# Nanobody substitutions against an anti-anti-sigma factor

The target is an anti-anti-sigma factor from Actinomadura luteofluorescens.

Target sequence: MIVVTAVLNVAAQRHGSWRVLVVSGDLDVATAPRLVDYLAGASWTDPPPRIALELSGLRFCGAAGLRAFVDGWERAASLGGDLVLVAPPRRVVEFLGIFRADHITIADAVTDLPQ

Starting nanobody, numbered sequentially along the chain: EVQLVESGGGLVQPGGSLRLSCAASGRLTSSMYFGWFRQAPGKGRELVASISSGDGSTYYPDSVEGRFTISRDNAKRMVYLQMNSLRAEDTAVYYCAAFEMSEYSGISEYWGQGTQVTVSS

Here is the predicted structure of the unmutated complex.
């Protein structure tokens, strides 16, 4: 039997004052902890943290993924920083509204982030 | 399983009002959210309103804020969309949908068949 494991890729970059995490693949209960680890690493060396999640390559986002976005935003905000979603799939935007997490800023591209 | 049936669509003049209804049946829980979506010809489906079964909190995108109101009647198992100040760009098929988040299976989605709203200018 071939076991197919959900795949999540996260690549860290910088854009000005922003730490950019380029996220692609599937974000579910099995993969969300990996994103959480990247968020922890990205936030804490440069307060106040300015984190951008680039989501144009995200194919699937379950409840665990939405939770990671919310928790990451709350932690960044608590440190005087921010977390922004860049180019999220329409389904992610809709679920943020439905589940009342629409306070998280959305941008169309990394180049639109304020410096 | 949840079943949703929309009604109340029709032809209306710009500036007019229309009330859509969604009859919900099956296993409804307090953890569900209801939403109204619309799809205009040649465009993707977009959310226009949602309401929580739990605390009744609502969400509206900017394009309809102040003009559309979602509400529900728990006793009748109905969800409503009141649409006021209608514009030509509101012309679309409107769908009722229900969503439930589960830690084991992600997001469950249930959709109605849709009801046509036409705003003729």
């Amino acid at each position: 039997m071939i076991v197919v494991t959900a795949v999540l890729n996260v690549a860290a970059q910088r854009h000005g004052s922003w730490r950019v995490l380029v996220v692609s693949g599937d974000l579910d209960v099995a993969t969300a902890p990996r994103l959480v680890d990247y968020l922890a690493g990205a936030s804490w060396t440069d307060p106040p943290p300015r984190i951008a999640l680039e989501l144009s390559g995200l194919r699937f986002c379950g409840a665990a993924g939405l939770r990671a976005f919310v928790d990451g935003w709350e932690r960044a905000a608590s440190l005087g920083g921010d977390l922004v979603l860049v180019a999220p799939p329409r389904r992610v935007v809709e679920f943020l509204g439905i589940f009342r997490a629409d306070h998280i800023t959305i941008a169309d591209a990394v180049t639109d982030l304020p410096q | 399983e949840v079943q949703l049936v929309e009604s109340g669509g029709g032809l209306v003049q710009p500036g007019g009002s229309l009330r859509l209804s969604c009859a919900a049946s099956g296993r409804l829980t307090s953890s569900m959210y209801f939403g109204w979506f619309r799809q205009a010809p040649g465009k993707g489906r977009e959310l226009v309103a949602s309401i929580s079964s739990g605390d009744g909190s609502t969400y509206y995108p900017d394009s309809v804020e102040g003009r559309f109101t979602i509400s529900r009647d728990n006793a009748k198992r109905m969800v409503y969309l009141q649409m006021n100040s209608l514009r030509a760009e509101d012309t679309a098929v409107y769908y009722c949908a229900a969503f439930e988040m589960s830690e084991y299976s992600g997001i469950s989605e249930y959709w109605g068949q849709g009801t046509q709203v036409t705003v003729s200018s």

All structures and effects described here are computed predictions, not measurements, and real binding may differ.

## Variant 1

The substitutions are F99->I/S105->E, both in the binder's CDR3. Binder F99 rests against target F95, I98 and F99, a hydrophobic patch on a helix, while binder S105 has no steady contact.

Predicted affinity falls, and the variant cannot be placed confidently on the target. Isoleucine may cover the patch less well than a flat ring, though the two changes are not separated here.

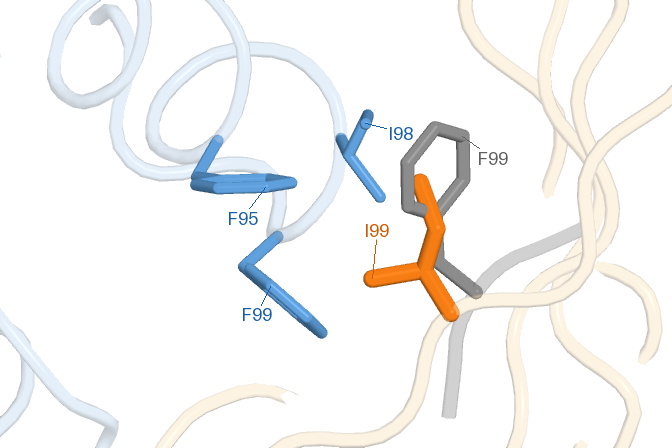
Binder F99->I beside target F95, I98 and F99, with the old side chain gray, the new one orange and target residues blue. Here and below, any dashes link polar atoms that lie close in one sampled model; the discussion ignores those that don't recur across predictions.

## Variant 2

Y33->F/Y59->P/F99->I alters all three CDRs. Binder Y33 contacts target I98 and F99, sharing the patch with binder F99, and binder Y59 lies against target G97 and D102.

This is expected to be a weaker binder than the current lead, still the starting design. No reliable binding geometry emerges. Proline could distort the CDR2 backbone, and the loss of two aromatic rings may also matter.

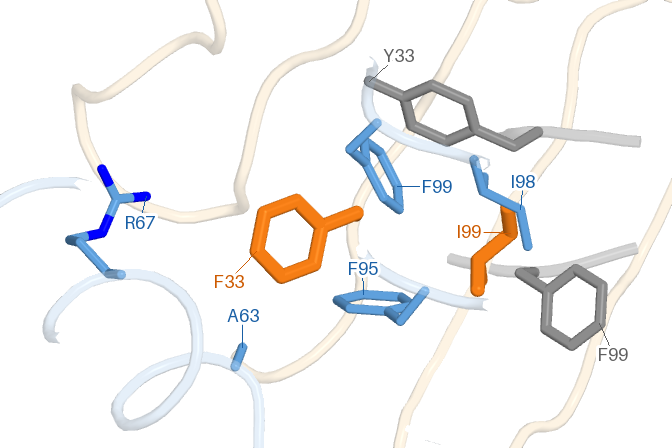
Binder F99->I and Y33->F with target A63, R67, F95, I98 and F99.

## Variant 3

Y33->E/S50->G/F99->L replaces three binder residues that all touch target I98, with S50 approaching from CDR2.

The combination is predicted to destabilize the complex, leaving its arrangement uncertain. Burying a glutamate against hydrophobic side chains is usually costly, and glycine and leucine probably enclose target I98 less completely.

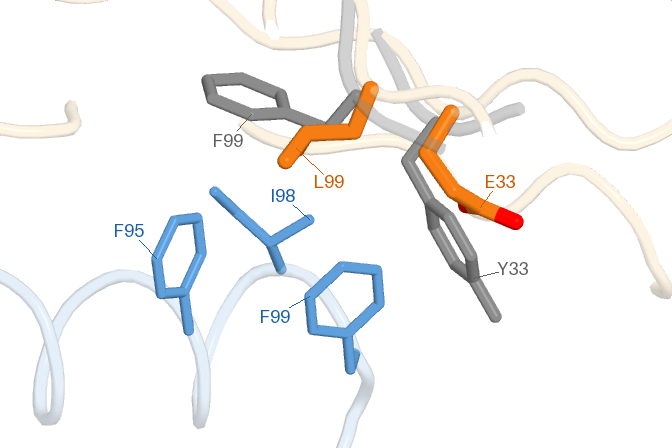
Binder F99->L and Y33->E, overlaid on the earlier design's pose, with target F95, I98 and F99.

## Variant 4

In Y33->V/T58->W, valine replaces the binder's ring on target I98 and F99. Tryptophan replaces a CDR2 threonine that has a backbone hydrogen bond to target R100.

Predicted binding is weaker, with no dependable pose to inspect. Valine may be too short to reach the patch, or tryptophan too bulky for its position.

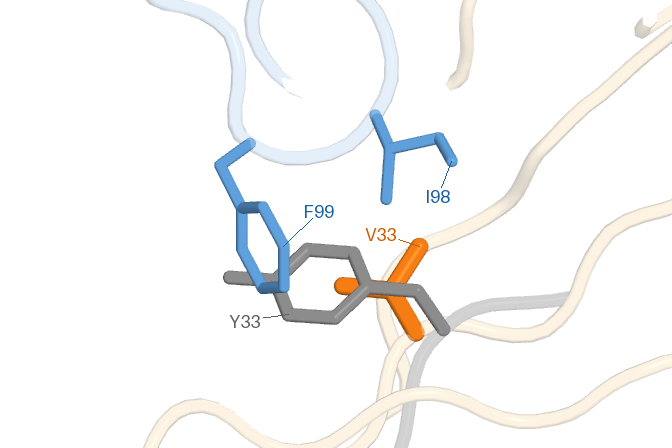
Binder Y33->V next to target I98 and F99.

## Variant 5

Next is S57->D/Y59->F/M101->I. In CDR2, binder S57 grazes target R100 and binder Y59 meets target G97 and D102. In CDR3, M101 contacts target A63 and F99.

Predicted affinity falls, and the new contacts are unresolved. An aspartate might pair with target R100, but it could also be repelled by nearby target D102.

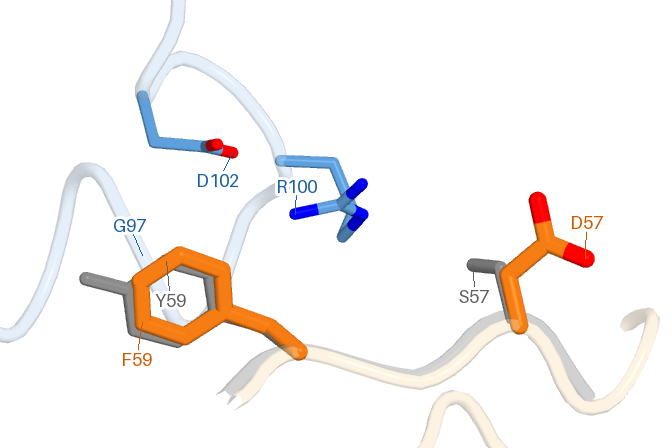
Binder Y59->F and S57->D, superimposed on the earlier pose, with target G97, R100 and D102.

## Variant 6

S57->D/I107->T pairs the same substitution near target R100 with one in CDR3, where binder I107 leans on target F95 and F99.

The pair is expected to make a weaker binder, and no clear docking position appears. Threonine keeps isoleucine's branching but is smaller and polar, probably a poor match for two phenyl rings.

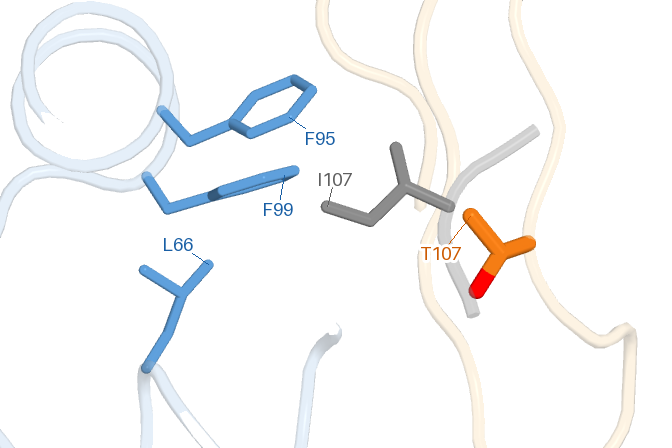
Binder I107->T, placed on the earlier pose, with target L66, F95 and F99.

## Variant 7

S50->G/I107->Y removes the binder's small side chain on target I98 and enlarges the one on target F95 and F99.

Predicted binding is weaker than for the current lead. Without a trustworthy pose, crowding by tyrosine and a gap left by glycine both remain plausible.

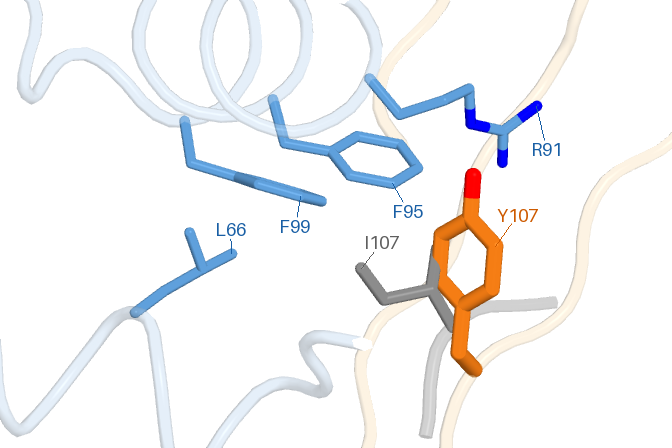
Binder I107->Y, overlaid on the earlier pose, with target L66, R91, F95 and F99.

## Variant 8

Of the binder positions in S53->G/E100->W/M101->L, only M101 has steady contacts, with target A63 and F99. Binder S53 is in CDR2 and E100 in CDR3.

Predicted affinity falls, and the binder's placement is uncertain. Leucine may fit less readily than flexible methionine, or the other substitutions may reshape their loops.

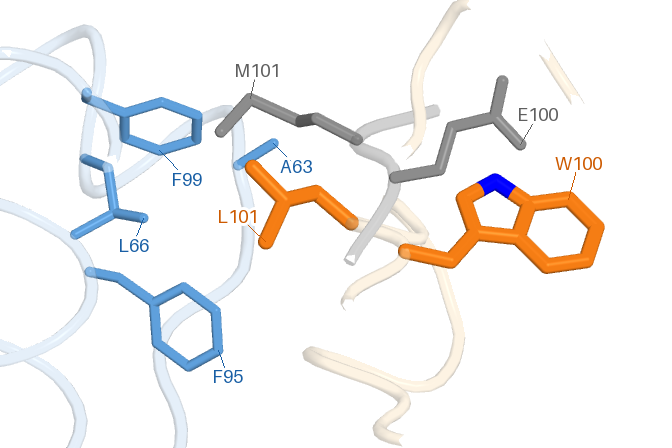
Binder M101->L and E100->W with target A63, L66, F95 and F99.

## Variant 9

T58->E/I107->Y changes the binder residue with a backbone hydrogen bond to target R100, along with the isoleucine on target F95 and F99.

These substitutions are predicted to destabilize the complex, and no convincing pose results. Tyrosine at binder 107 is shared with variant 7, which makes it a suspect, although neither variant isolates it.

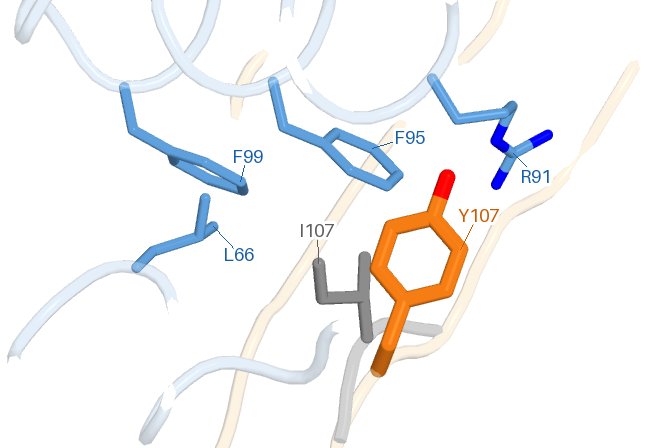
Binder I107->Y, set on the earlier pose, beside target L66, R91, F95 and F99.

## Variant 10

Y59->R/I107->Y combines that tyrosine at the hydrophobic patch with an arginine where binder Y59 touches target G97 and D102.

The result is expected to be a weaker binder. Arginine could in principle pair with target D102, but the geometry is too uncertain to show this. A poor fit for tyrosine at binder 107 is again possible.

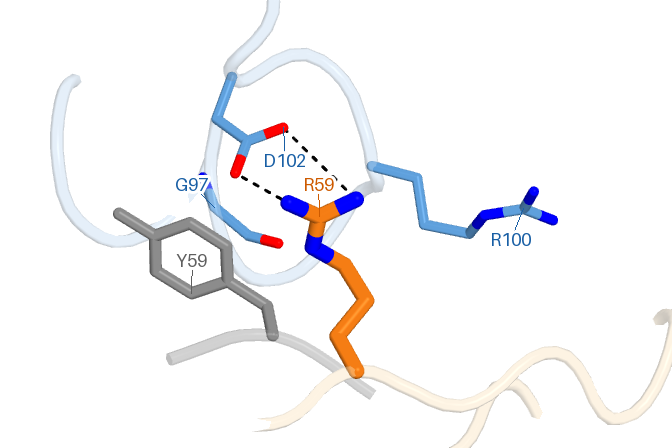
Binder Y59->R with target G97, R100 and D102.

## Variant 11

Y33->W/S57->A/F99->Y enlarges both binder rings on target I98 and F99, and trims the serine that brushes target R100.

Predicted binding is weaker, with no well-defined complex. Aromatic character alone may be insufficient: the patch might not accommodate a wider ring or an added hydroxyl.

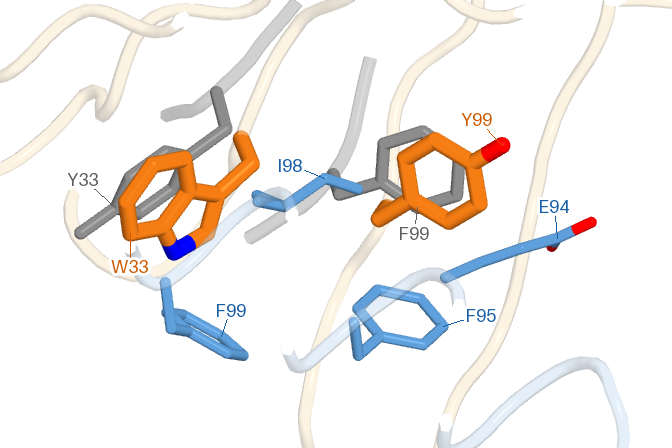
Binder Y33->W and F99->Y with target E94, F95, I98 and F99.

## Variant 12

S57->Y/S102->T/S105->E replaces three binder serines. S57 only skims target R100, binder S102 in CDR3 skims target A63, and binder S105 has no steady partner.

Predicted affinity rises sharply, and this becomes the current lead, with all three substitutions carried forward. Binder Y57 lies against target R100 and hydrogen bonds to target D102, while binder T102 makes a backbone hydrogen bond to target R67. Binder E105 finds no steady contact.

Tyrosine seems well suited here, offering a ring for the arginine to rest on and a hydroxyl for the aspartate. Both new anchors may contribute, and the hydrophobic core residues are unchanged.

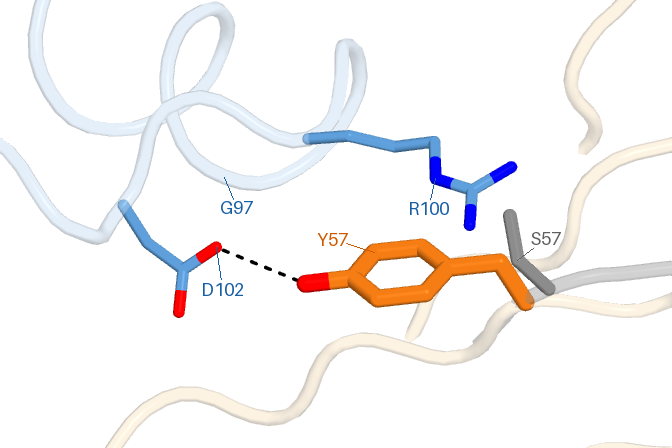
Binder S57->Y with target G97, R100 and D102.

## Variant 13

F99->I/E109->D shortens two CDR3 side chains. Binder F99 spans target F95, I98 and F99, and binder E109 forms a salt bridge with target R91.

Relative to the current lead, predicted affinity falls. Binder D109 keeps the salt bridge, but I99 reaches only target F99. Binder Y33 also loses target R100, and binder S50 loses target I98. Reduced packing is the likelier cause, consistent with variants 1 and 2.

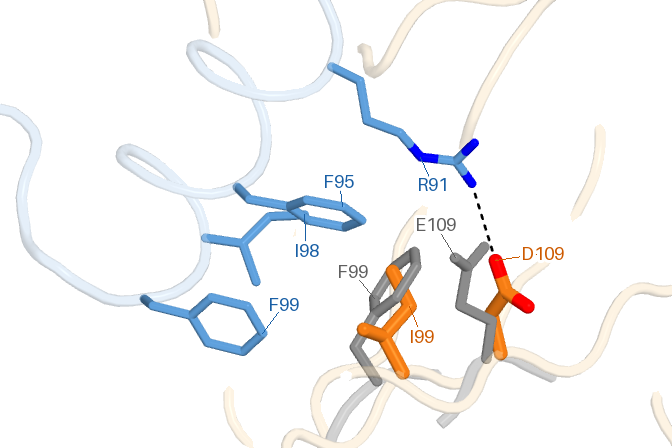
Binder F99->I and E109->D with target R91, F95, I98 and F99.

## Variant 14

E103->D/G106->K also lies in CDR3. Binder E103 has only a glancing contact with target R67, as binder G106 does with target A63.

The pair is predicted to stabilize the complex, and both substitutions join the current lead. Binder D103 has no steady contact, and K106 still only brushes target A63. The contacts do not explain the gain, which might involve loop shape or overall charge.

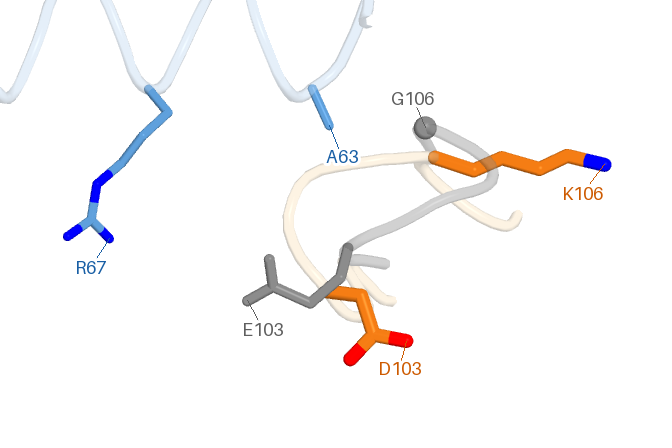
Binder E103->D and G106->K with target A63 and R67.

## Variant 15

S50->F/Y59->K/I107->F changes three contacting positions. Binder S50 touches target I98, binder Y59 meets target G97 and D102, and binder I107 now contacts target A63, F95 and F99.

Predicted binding is far weaker, and no credible pose remains. Two extra rings may overfill the space around the hydrophobic patch, while lysine gives up tyrosine's flat packing surface.

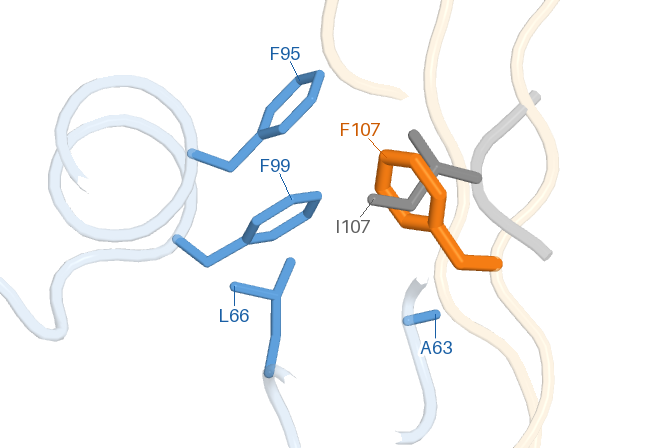
Binder I107->F with target A63, L66, F95 and F99.

## Variant 16

Y33->F/Y57->L/E105->K removes a hydroxyl, removes a ring and reverses a charge. Binder Y33 contacts target I98, F99 and R100, binder Y57 engages target R100 and D102, and binder E105 grazes target A63.

This is expected to be a much weaker binder, and its position on the target is unresolved. Leucine cannot supply tyrosine's side-chain hydrogen bond, a likely cost, though the other changes may add to it.

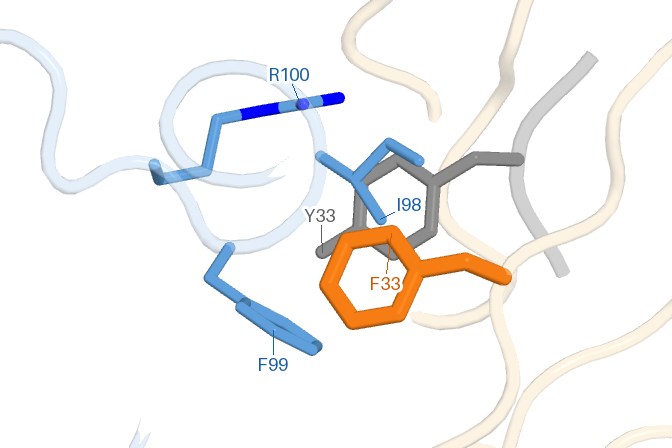
Binder Y33->F with target I98, F99 and R100.

## Variant 17

Y57->S/M101->L/Y104->S restores serine where binder Y57 meets target R100 and D102. Binder M101 touches target A63 and F99. Binder Y104, in CDR3, rests on target R67 and shares a backbone-to-backbone hydrogen bond with target A64.

Predicted affinity falls steeply. Binder L101 keeps methionine's partners, but S57 merely brushes target R100, and binder S104 just reaches target A63. Binder Y33 loses target R100, and binder L47 loses its packing and hydrogen bond with target E94.

Binder T58 regains its backbone hydrogen bond to target R100, while binder E105 meets target V29 and comes close to the like-charged target D28. Removing both tyrosines probably lets the binder shift.

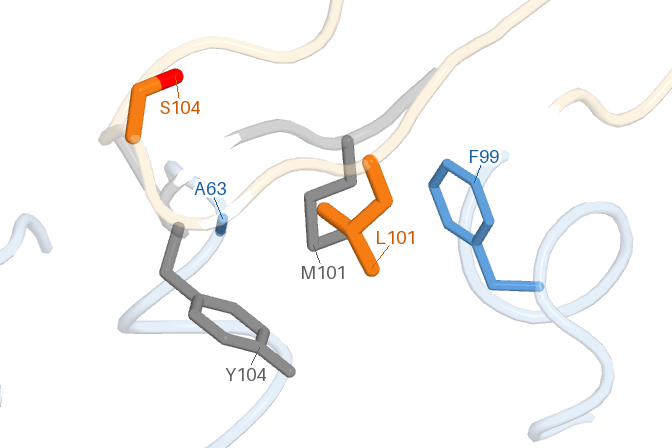
Binder Y104->S and M101->L, with the old binder overlaid on the new pose, beside target A63 and F99.

## What the predictions favor

The best design is variant 14, carrying S57->Y/S102->T/E103->D/S105->E/G106->K, and its predicted binding is far stronger than the starting design's.

Final sequence: EVQLVESGGGLVQPGGSLRLSCAASGRLTSSMYFGWFRQAPGKGRELVASISSGDGYTYYPDSVEGRFTISRDNAKRMVYLQMNSLRAEDTAVYYCAAFEMTDYEKISEYWGQGTQVTVSS

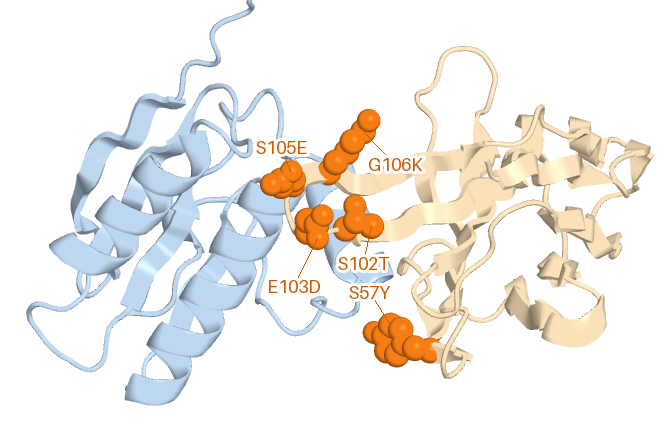
The final complex, with the target pale blue, the binder pale orange and side chains that differ from the start as orange spheres.

The predictions favor a closely fitted hydrophobic core over target F95, I98 and F99. On the binder, that means tyrosine at 33, phenylalanine at 99, methionine at 101 and isoleucine at 107, supported by framework L47 and a small serine at 50.

Around this core, they favor tyrosines and complementary charges. Binder Y57 engages target R100 and D102, binder Y59 covers target G97 and D102, and binder Y104 holds target A64 and R67. Binder D55 and E109 form salt bridges with target R100 and R91, respectively.

The predictions argue against shrinking, enlarging or adding polarity to the core side chains, and against removing the surrounding tyrosines. Every variant combines substitutions, so these individual preferences are inferences. Both predicted gains come from keeping the core and changing loop positions that previously made little or no contact.